# A helix and a strand edge against a cupin domain

## The surface covered

The target was a bacterial cupin type-2 domain-containing protein. The binder, an 81-residue minibinder, covered a mixed surface on it: aromatic side chains on an exposed strand, acidic residues near them, and a short helical stretch at one side. No binding was measured; every structure and every effect described here was computed by a structure prediction model.

Target sequence: MIVRQAEVVPFDFYGLEIRDYTARQEGSSSVAEIIVPGGAGHPEAWSKRSDKYYYLISGQILFNIDGDPITLNAGDLCVIKKGQHFSYSNNSVEPARMILVHTPSFDLESEVIMEYKA

Starting design: MLEKLLKRLPYRGLQMVLYQYIRRKEHGIKSSGTVEFKIVDGKLEAELRVLDENGKQLASFKTTDPEQVELVKEIKKEIEK

This is the structural model for those sequences.
């Protein structure tokens, strides 16, 4: 089976452009492509279920994983284990492009986005 | 009820955007959901957006798929209750 990029309708999440290539199929893993415009980022979150594999195709992303800042460069892989808190930002003007794999596959109700403090 | 509608959505993008609206409302975080329609290349396009209290977009999904457009119409009715 082939999933063509032109057939995947992207959505916006916190300024990220996300294409979920495996949303329509059941499997042990989920695969998405993420474009992170300059100045955009992902809020603090964690998963109850899945490990996340972020492969950076181009650009540069600053991750924070359980409080530790880590810079991801093109060609690098960042692994975020189930239960680890993460956030990230693109602090450059150029967009970044990543592939995101979830294993086990992405489950919406298992994703926790941290709420702001009062 | 939006939670019942969320479970019927087979489309990840629409599901994710609606979920953000529901979660923020459940936690008392001020935000709004908007739905807009326009004609694109002779097709009806629907857009669901979630905005913060200052009008900044937090999430959005748009589609010309007729099945998804009908689901967005249902979402609009629920948001406006």
């Amino acid at each position: 089976m082939i999933v063509r990029q032109a057939e995947v309708v992207p959505f916006d999440f916190y300024g990220l452009e996300i294409r979920d290539y495996t949303a329509r199929q059941e499997g042990s893993s989920s695969v998405a492509e993420i474009i992170v415009p300059g100045g955009a980022g992902h809020p603090e979150a964690w998963s109850k279920r899945s490990d996340k594999y972020y492969y950076l195709i181009s650009g540069q992303i600053l991750f924070n994983i359980d409080g530790d800042p880590i810079t991801l460069n093109a060609g690098d892989l960042c692994v975020i284990k189930k239960g680890q808190h993460f956030s990230y930002s693109n602090n450059s003007v150029e967009p970044a492009r990543m592939i995101l794999v979830h294993t086990p596959s992405f489950d919406l109700e298992s994703e926790v986005i941290m709420e702001y403090k009062a | 009820m939006l939670e019942k509608l969320l479970k019927r959505l087979p489309y990840r993008g629409l599901q994710m955007v609606l979920y953000q609206y529901i979660r923020r409302k459940e936690h008392g975080i001020k935000s709004s959901g908007t739905v807009e329609f326009k004609i694109v290349d002779g097709k009806l396009e629907a857009e669901l957006r979630v905005l913060d209290e200052n009008g900044k977009q937090l999430a959005s999904f748009k589609t010309t798929d007729p099945e998804q457009v009908e689901l967005v119409k249902e979402i609009k009715k629920e948001i406006e209750k």

Two parts of the starting binder met this surface. Its helix 2 placed R12 against the target's D20, A23 and F106, with a salt bridge to D20, while M16 sat among the target's F11, F13, F106 and L108. Its strand 3 ran beside the target's strand residues F11 to F13, and L58 and S60 made backbone hydrogen bonds to Y14 and D12. The starting design was the first parent.

## The strand 3 edge and the loop after helix 2

The first variant carried L58->I. L58 lay in strand 3 of the binder, where its backbone hydrogen-bonded with the backbone of the target's Y14. Our model estimated that L58->I strongly boosted binding, and the variant became the parent. The backbone bond was kept, and I58 also made side-chain contact with Y14. Isoleucine branches close to the backbone, a shape that generally suits strands, which may have helped.

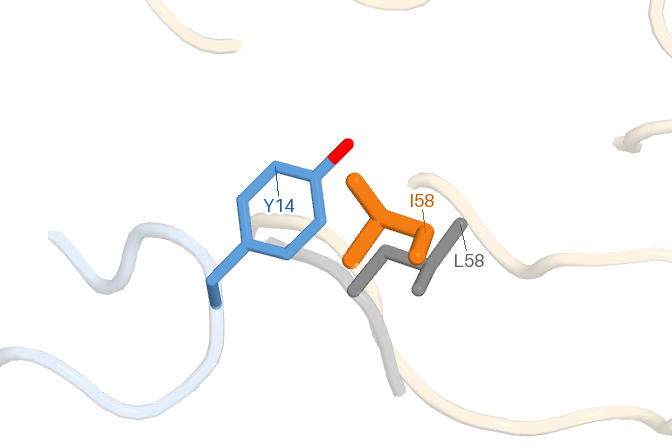
Close-up of L58->I with the target's Y14; the old side chain is gray, the new one orange and the target's residues blue. Here and below, any dashes link polar atoms that lie close in one sampled model; the description keeps to bonds found in a majority of the models.

I29->P fell in the binder's loop after helix 2, where I29 rested against the target's Y116. The variant was built from the parent and, toward the target, was predicted to be the weaker binder; the parent was retained. P29 made no lasting contact with the target, and the neighboring H27 moved from Y116 to K117. The lost hydrophobic contact with Y116 is a plausible cause.

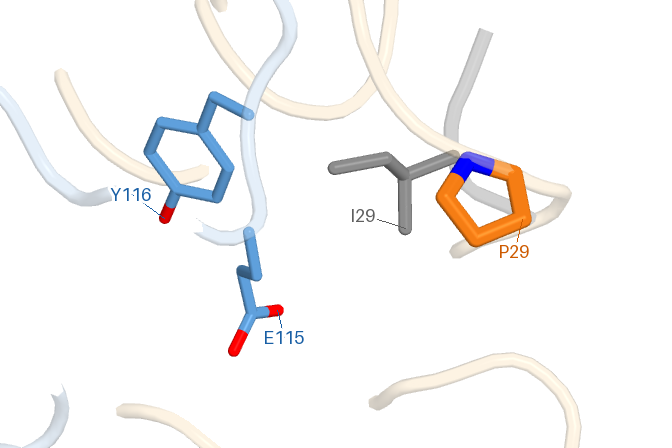
Close-up of I29->P with the target's E115 and Y116.

I58->W returned to strand 3, where I58 held the backbone bond to the target's Y14 and touched its side chain. Once this variant was considered, binding was expected to decrease greatly relative to the parent, which stayed in place. The model gave no reliable placement of the complex, so no new contacts could be read. Tryptophan's much greater size was possibly too much for this site.

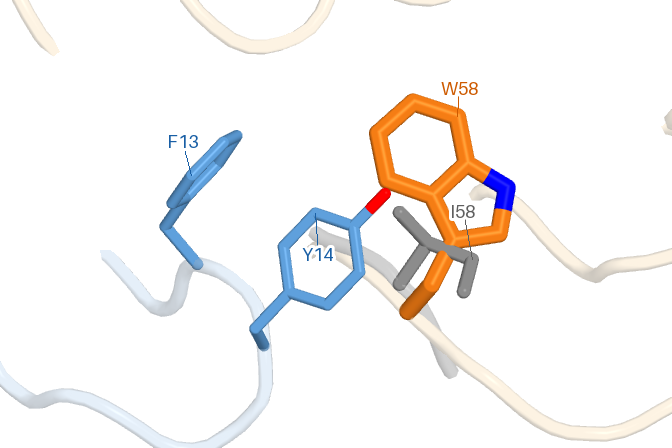
Close-up of I58->W with the target's F13 and Y14.

## Helix 2 at positions 12 and 20

R12->V/Q20->Y changed two helix 2 residues. R12 touched the target's D20, A23 and F106 and formed the salt bridge with D20; Q20 touched F13 and hydrogen-bonded to Y116. The predicted affinity class for the pair was compromised, and the parent was unchanged. V12 reached only A23, whereas Y20 touched F13, I113 and Y116. Valine carries no charge to pair with D20, a likely cost, though the two mutations were not separated.

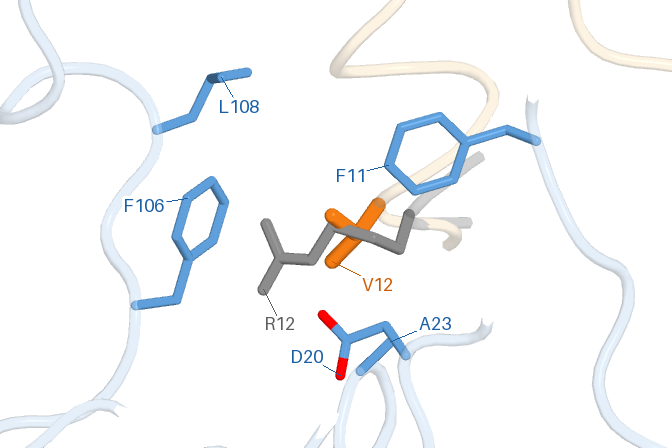
Close-up of R12->V with the target's F11, D20, A23, F106 and L108.

Q20->L altered position 20 alone, replacing the glutamine that met the target's F13 and Y116. Grafting it onto the parent was predicted to loosen the grip on the target, and it was not carried forward. L20 still touched Y116 but lost F13 and the hydrogen bond. Elsewhere, Y19 lost E109 and I58 lost its side-chain contact with Y14. Leucine cannot hydrogen-bond through its side chain, which probably mattered beside Y116.

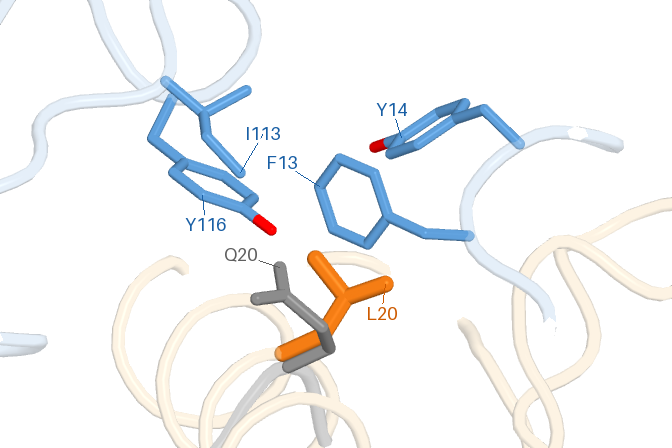
Close-up of Q20->L with the target's F13, Y14, I113 and Y116.

## The middle of strand 3, with helix 2 behind it

R23->K/A59->V joined a helix 2 mutation to one in strand 3. R23 lay against the target's Y116, and A59 made only slight contact with D12 and F13. There was reason to expect, from the model, that the pair made binding stronger, and this variant became the new parent. K23 kept Y116, while V59 settled against F13. New contacts also appeared from R12 to F11, I29 to E115 and F61 to P10. Valine offers more hydrophobic surface to F13 than alanine does, but the gain cannot be assigned to either mutation.

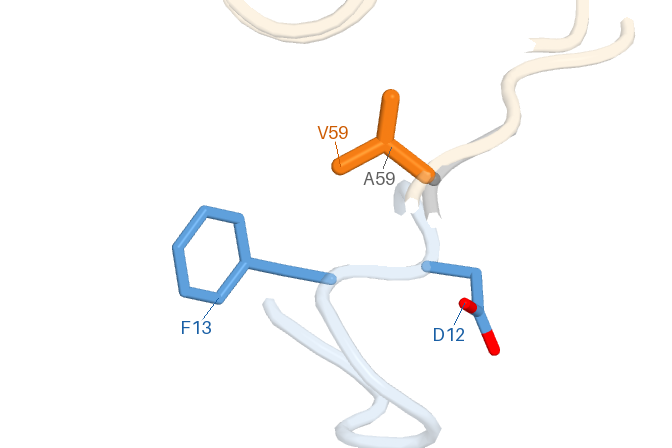
Close-up of A59->V with the target's D12 and F13.

Q20->N shortened the helix 2 side chain that touched the target's F13 and hydrogen-bonded to Y116. Our model estimated that this mutation did not change binding, and the parent was kept. N20 preserved the hydrogen bond but not the contact with F13; the bond between the binder's Q57 and the target's D12 also disappeared. Retaining a polar group that could bond to Y116 may have offset these losses.

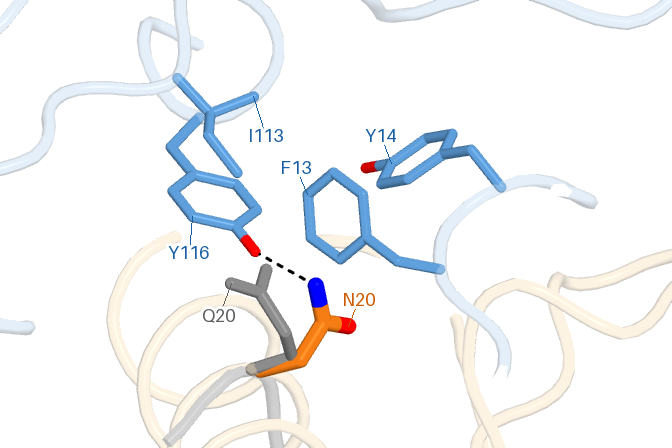
Close-up of Q20->N with the target's F13, Y14, I113 and Y116.

V59->R replaced the strand 3 valine that lay against the target's F13. The variant was built from the parent and, toward the target, was predicted to be by far the weaker binder, so the parent stood. No dependable arrangement of the complex was returned, and the contacts of R59 remained unknown. A long, charged side chain was probably a poor substitute for a small hydrophobic one facing F13.

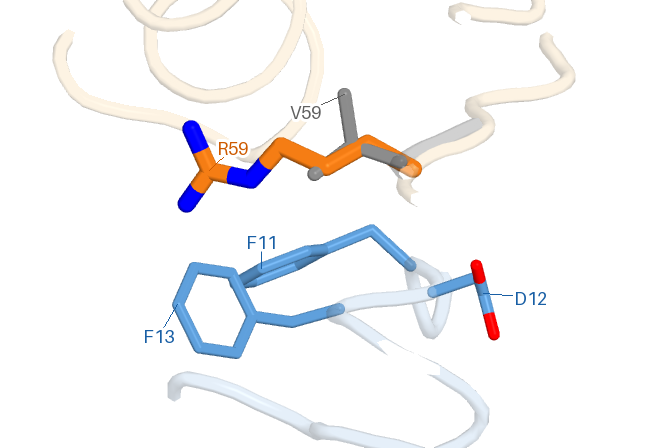
Close-up of V59->R with the target's F11, D12 and F13.

## Loops and the first turns of helix 2

Y11->F/Q57->E changed two loop residues of the binder. Y11 lay against the target's R24, and Q57 hydrogen-bonded to the target's D12. With this variant considered, binding was expected to stay level with the parent, which was kept. F11 of the binder touched R24 only slightly, and E57 placed a negative charge near the negative D12. Some penalty might have been anticipated from that repulsion; the contacts do not explain why none was predicted.

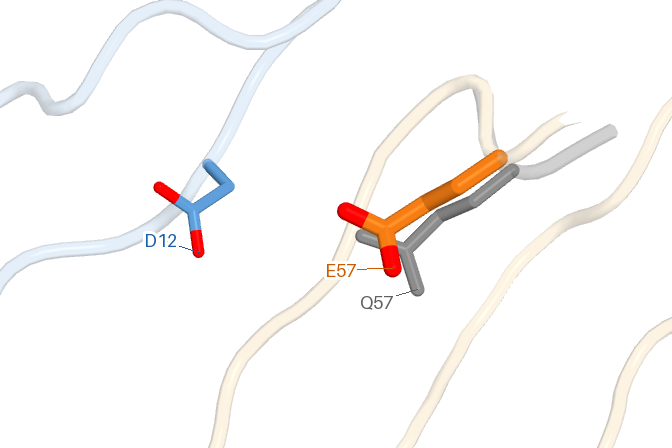
Close-up of Q57->E with the target's D12.

Q15->E lay on helix 2, where Q15 made marginal contact with the target's L108. The predicted affinity class was unaltered, and the parent remained. E15 made fuller contact with L108, and Q20 gained contact with Y116, but M16 lost F106. These small changes may simply have balanced, at a position that contributed little to begin with.

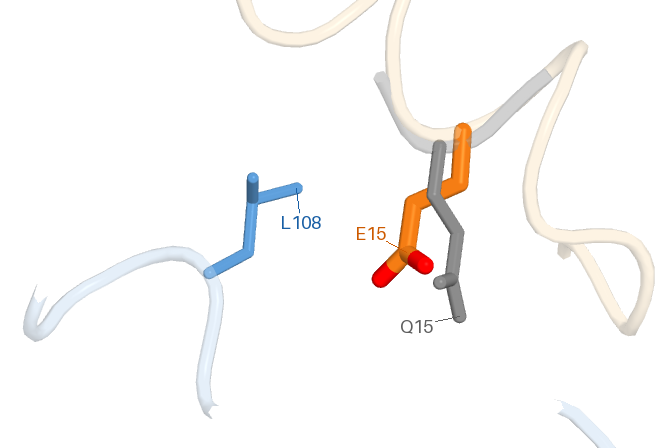
Close-up of Q15->E with the target's L108.

G13->P lay near the start of helix 2, where G13 only grazed the target's F11. Grafting it onto the parent was predicted to leave the grip on the target unchanged, and the parent was retained. P13 met F11 and A23, Y11 also reached A23, and R12 formed hydrogen bonds to T22. Against this, R12 lost F11, M16 lost L108 and I29 lost E115. The gains and losses plausibly offset one another.

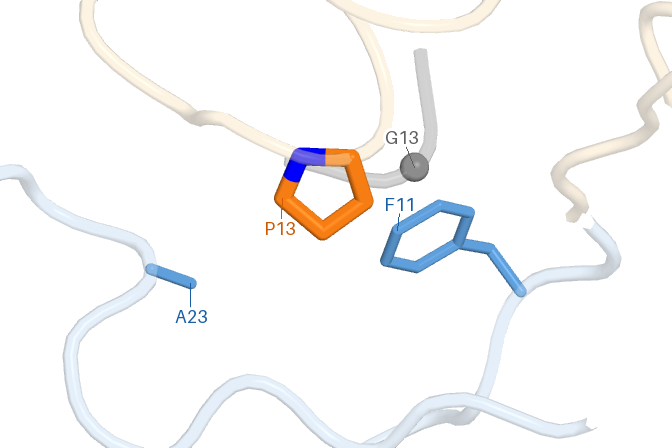
Close-up of G13->P with the target's F11 and A23.

## The far end of strand 3 and the end of helix 2

F61->I was made in strand 3, where F61 touched the target's V9, P10 and F11. There was reason to expect, from the model, that this mutation made binding stronger, and the variant became the new parent. I61 kept V9 and F11 but gave up P10; Q20 gained contact with Y116, and I29 lost E115. The contacts alone do not account for the gain. Isoleucine's general suitability for strands is one possible reason.

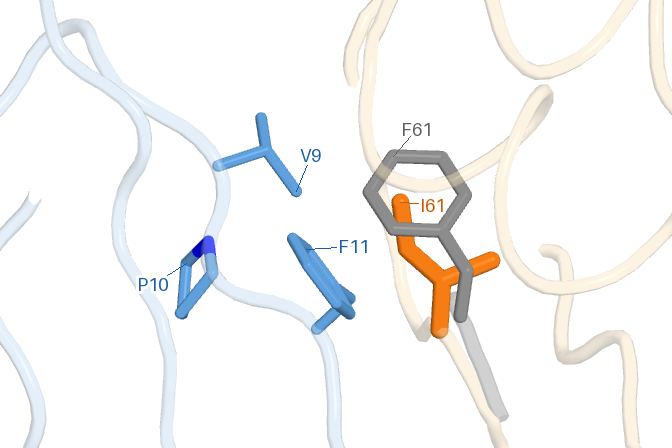
Close-up of F61->I with the target's V9, P10 and F11.

R24->F/E26->K changed two helix 2 residues. The binder's R24 formed a salt bridge with the target's E115 and lay against Y116; E26 had no lasting contact. Our model estimated that the pair did not change binding, and the parent was kept. F24 still met Y116, and K26 remained without a partner. T63 gained V9, while H27 and I29 lost Y116 and Q57 lost its bond to D12. Contact between aromatic F24 and Y116 may have compensated for the missing salt bridge.

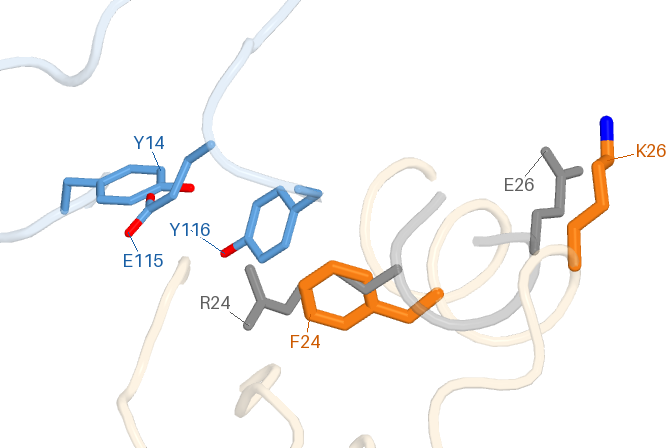
Close-up of R24->F/E26->K with the target's Y14, E115 and Y116.

R12->N/V59->I combined helix 2 with strand 3. R12 touched the target's F11, D20, A23 and F106 and held the salt bridge to D20; V59 lay against F13. The variant was built from the parent and, toward the target, was predicted to be much the weaker binder, leaving the parent in place. N12 retained only a faint touch on A23, while I59 reached F11 and F13. The binder's D65 formed a salt bridge with the target's R24, but M16 lost F13. Losing the positive charge opposite D20 was probably costly, although the effect of I59 was not isolated.

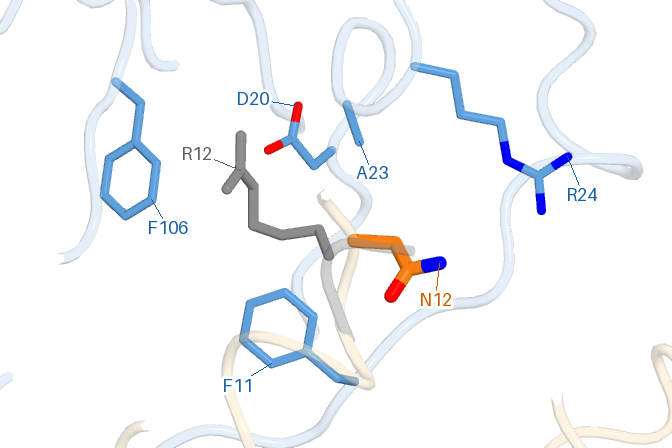
Close-up of R12->N with the target's F11, D20, A23, R24 and F106.

## Along the helix 2 face

P10->D/R12->L altered the loop before helix 2 and the helix itself. P10 made slight contact with the target's R24, and R12 had the contacts and salt bridge just described. Once this variant was considered, binding was expected to decrease relative to the parent, which was retained. D10 touched R24 no more than before. L12 kept F11, D20 and F106 but lost A23 and the salt bridge; Q20 lost Y116 and Q57 lost its bond to D12. Leucine could fill space beside D20 but not answer its charge, a likely contributor within this unseparated pair.

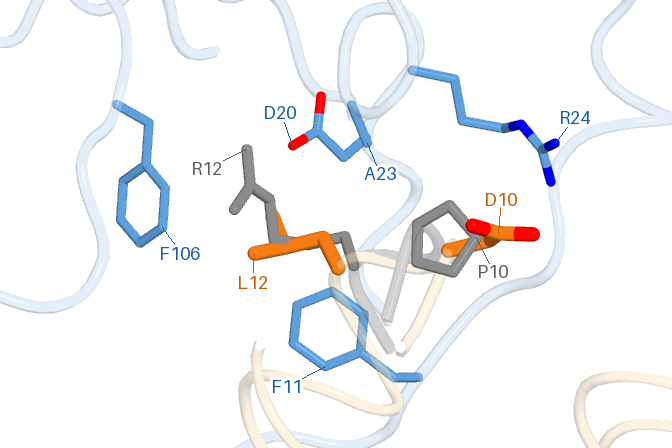
Close-up of R12->L/P10->D with the target's F11, D20, A23, R24 and F106.

Y19->S/K62->F paired a helix 2 mutation with one in strand 3. Y19 lay against the target's L108 and E109, and K62 made minimal contact with V9. The predicted affinity class was compromised, and the parent was unchanged. S19 kept L108 but lost E109, while F62 touched V9 no more than K62 had. Serine's smaller side chain is the more visible cause, though a cost from F62 could not be excluded.

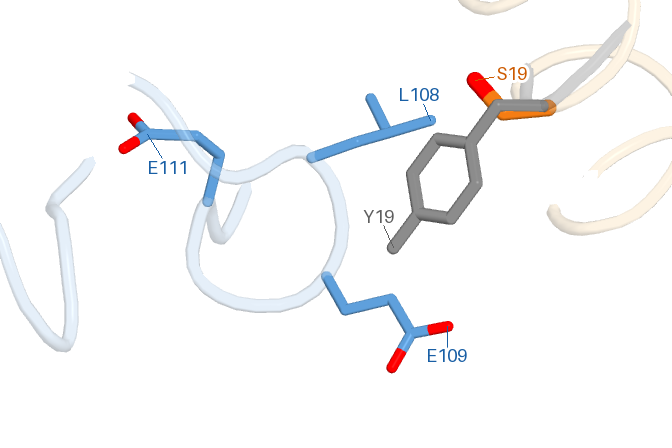
Close-up of Y19->S with the target's L108, E109 and E111.

R24->A removed most of the helix 2 side chain that bridged to the target's E115 and lay against Y116. Grafting it onto the parent was predicted to loosen the grip on the target, and the parent was kept. A24 had only a trace of contact with Y116, and Q20 lost Y116 as well. Alanine supplied neither the charge for E115 nor the bulk for Y116, which probably explains the loss.

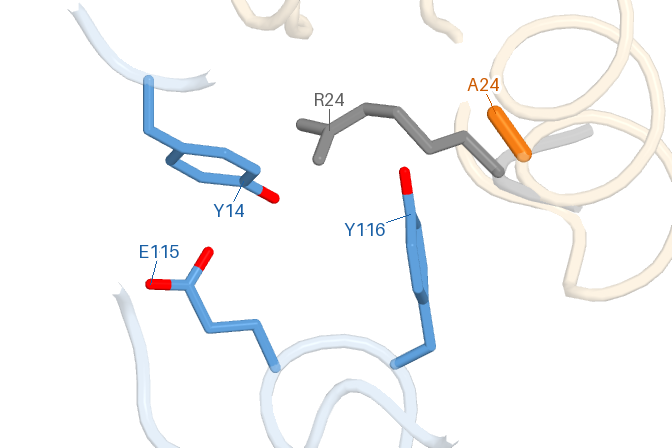
Close-up of R24->A with the target's Y14, E115 and Y116.

G13->L put a larger side chain near the start of helix 2, where G13 had slight contact with the target's F11. There was reason to expect, from the model, that this mutation made binding much weaker, and the parent was retained. L13 touched F11, D20 and A23, and R12 gained a hydrogen bond to the backbone of F106. However, R12 lost its packing against F11 and D20, and Y19 lost E109. Leucine's bulk may have disturbed its neighbor R12.

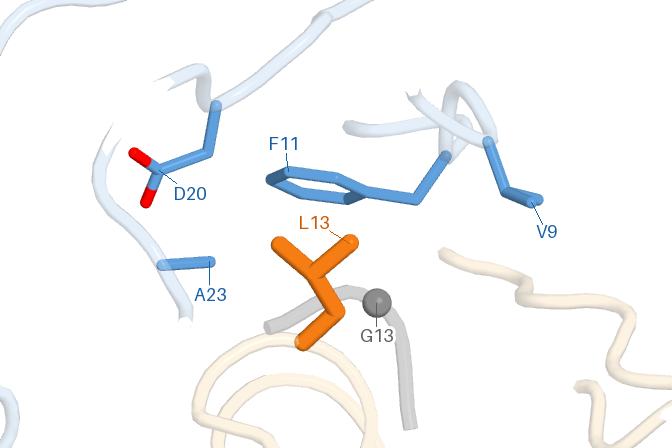
Close-up of G13->L with the target's V9, F11, D20 and A23.

## The resulting interface and what the target favored

The best design overall was the F61->I variant, which differed from the starting binder by L58->I, R23->K, A59->V and F61->I. It was predicted to bind far better than the start.

Best design: MLEKLLKRLPYRGLQMVLYQYIKRKEHGIKSSGTVEFKIVDGKLEAELRVLDENGKQIVSIKTTDPEQVELVKEIKKEIEK

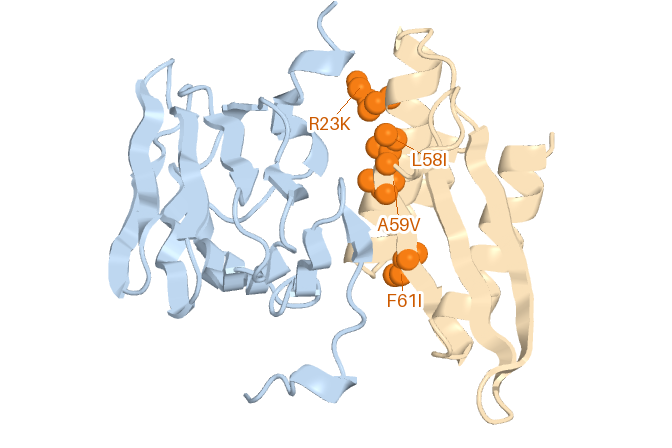
The whole final complex, with the target pale blue, the binder pale orange and the side chains that differ from the start shown as orange spheres.

The predictions favored a binder that matched this target in two ways. Along strand 3, they favored compact hydrophobic side chains: isoleucine at 58 and 61, and probably valine at 59, beside the target's Y14, F11 and F13. Tryptophan at 58 and arginine at 59 were strongly disfavored. Isoleucine at 59 was tried only alongside the loss of R12, so its own effect remained open.

Along helix 2, the predictions favored arginine at 12, opposite the target's D20. Valine, asparagine and leucine there all accompanied weaker predicted binding, although always with a second mutation. Position 24 seemed to need either a positive charge for E115 or an aromatic ring for Y116: alanine was disfavored, while phenylalanine, tested with E26->K, held level. At 20, a side chain able to hydrogen-bond to Y116 was favored, since asparagine matched glutamine and leucine did not. Tyrosine at 19 was probably worth keeping, and so was isoleucine at 29, where proline cost contact with Y116.

Position 13 accepted glycine or proline but not leucine, so added contact was no guarantee of a better prediction. Position 15 tolerated either glutamine or glutamate. The bond from Q57 to D12 appeared dispensable, as it was lost in several variants that held level. For this target, the predictions therefore favored preserving the charged and polar partners on the helix, keeping the strand side chains compact, and avoiding bulk or charge where the strand faces the target's aromatic residues.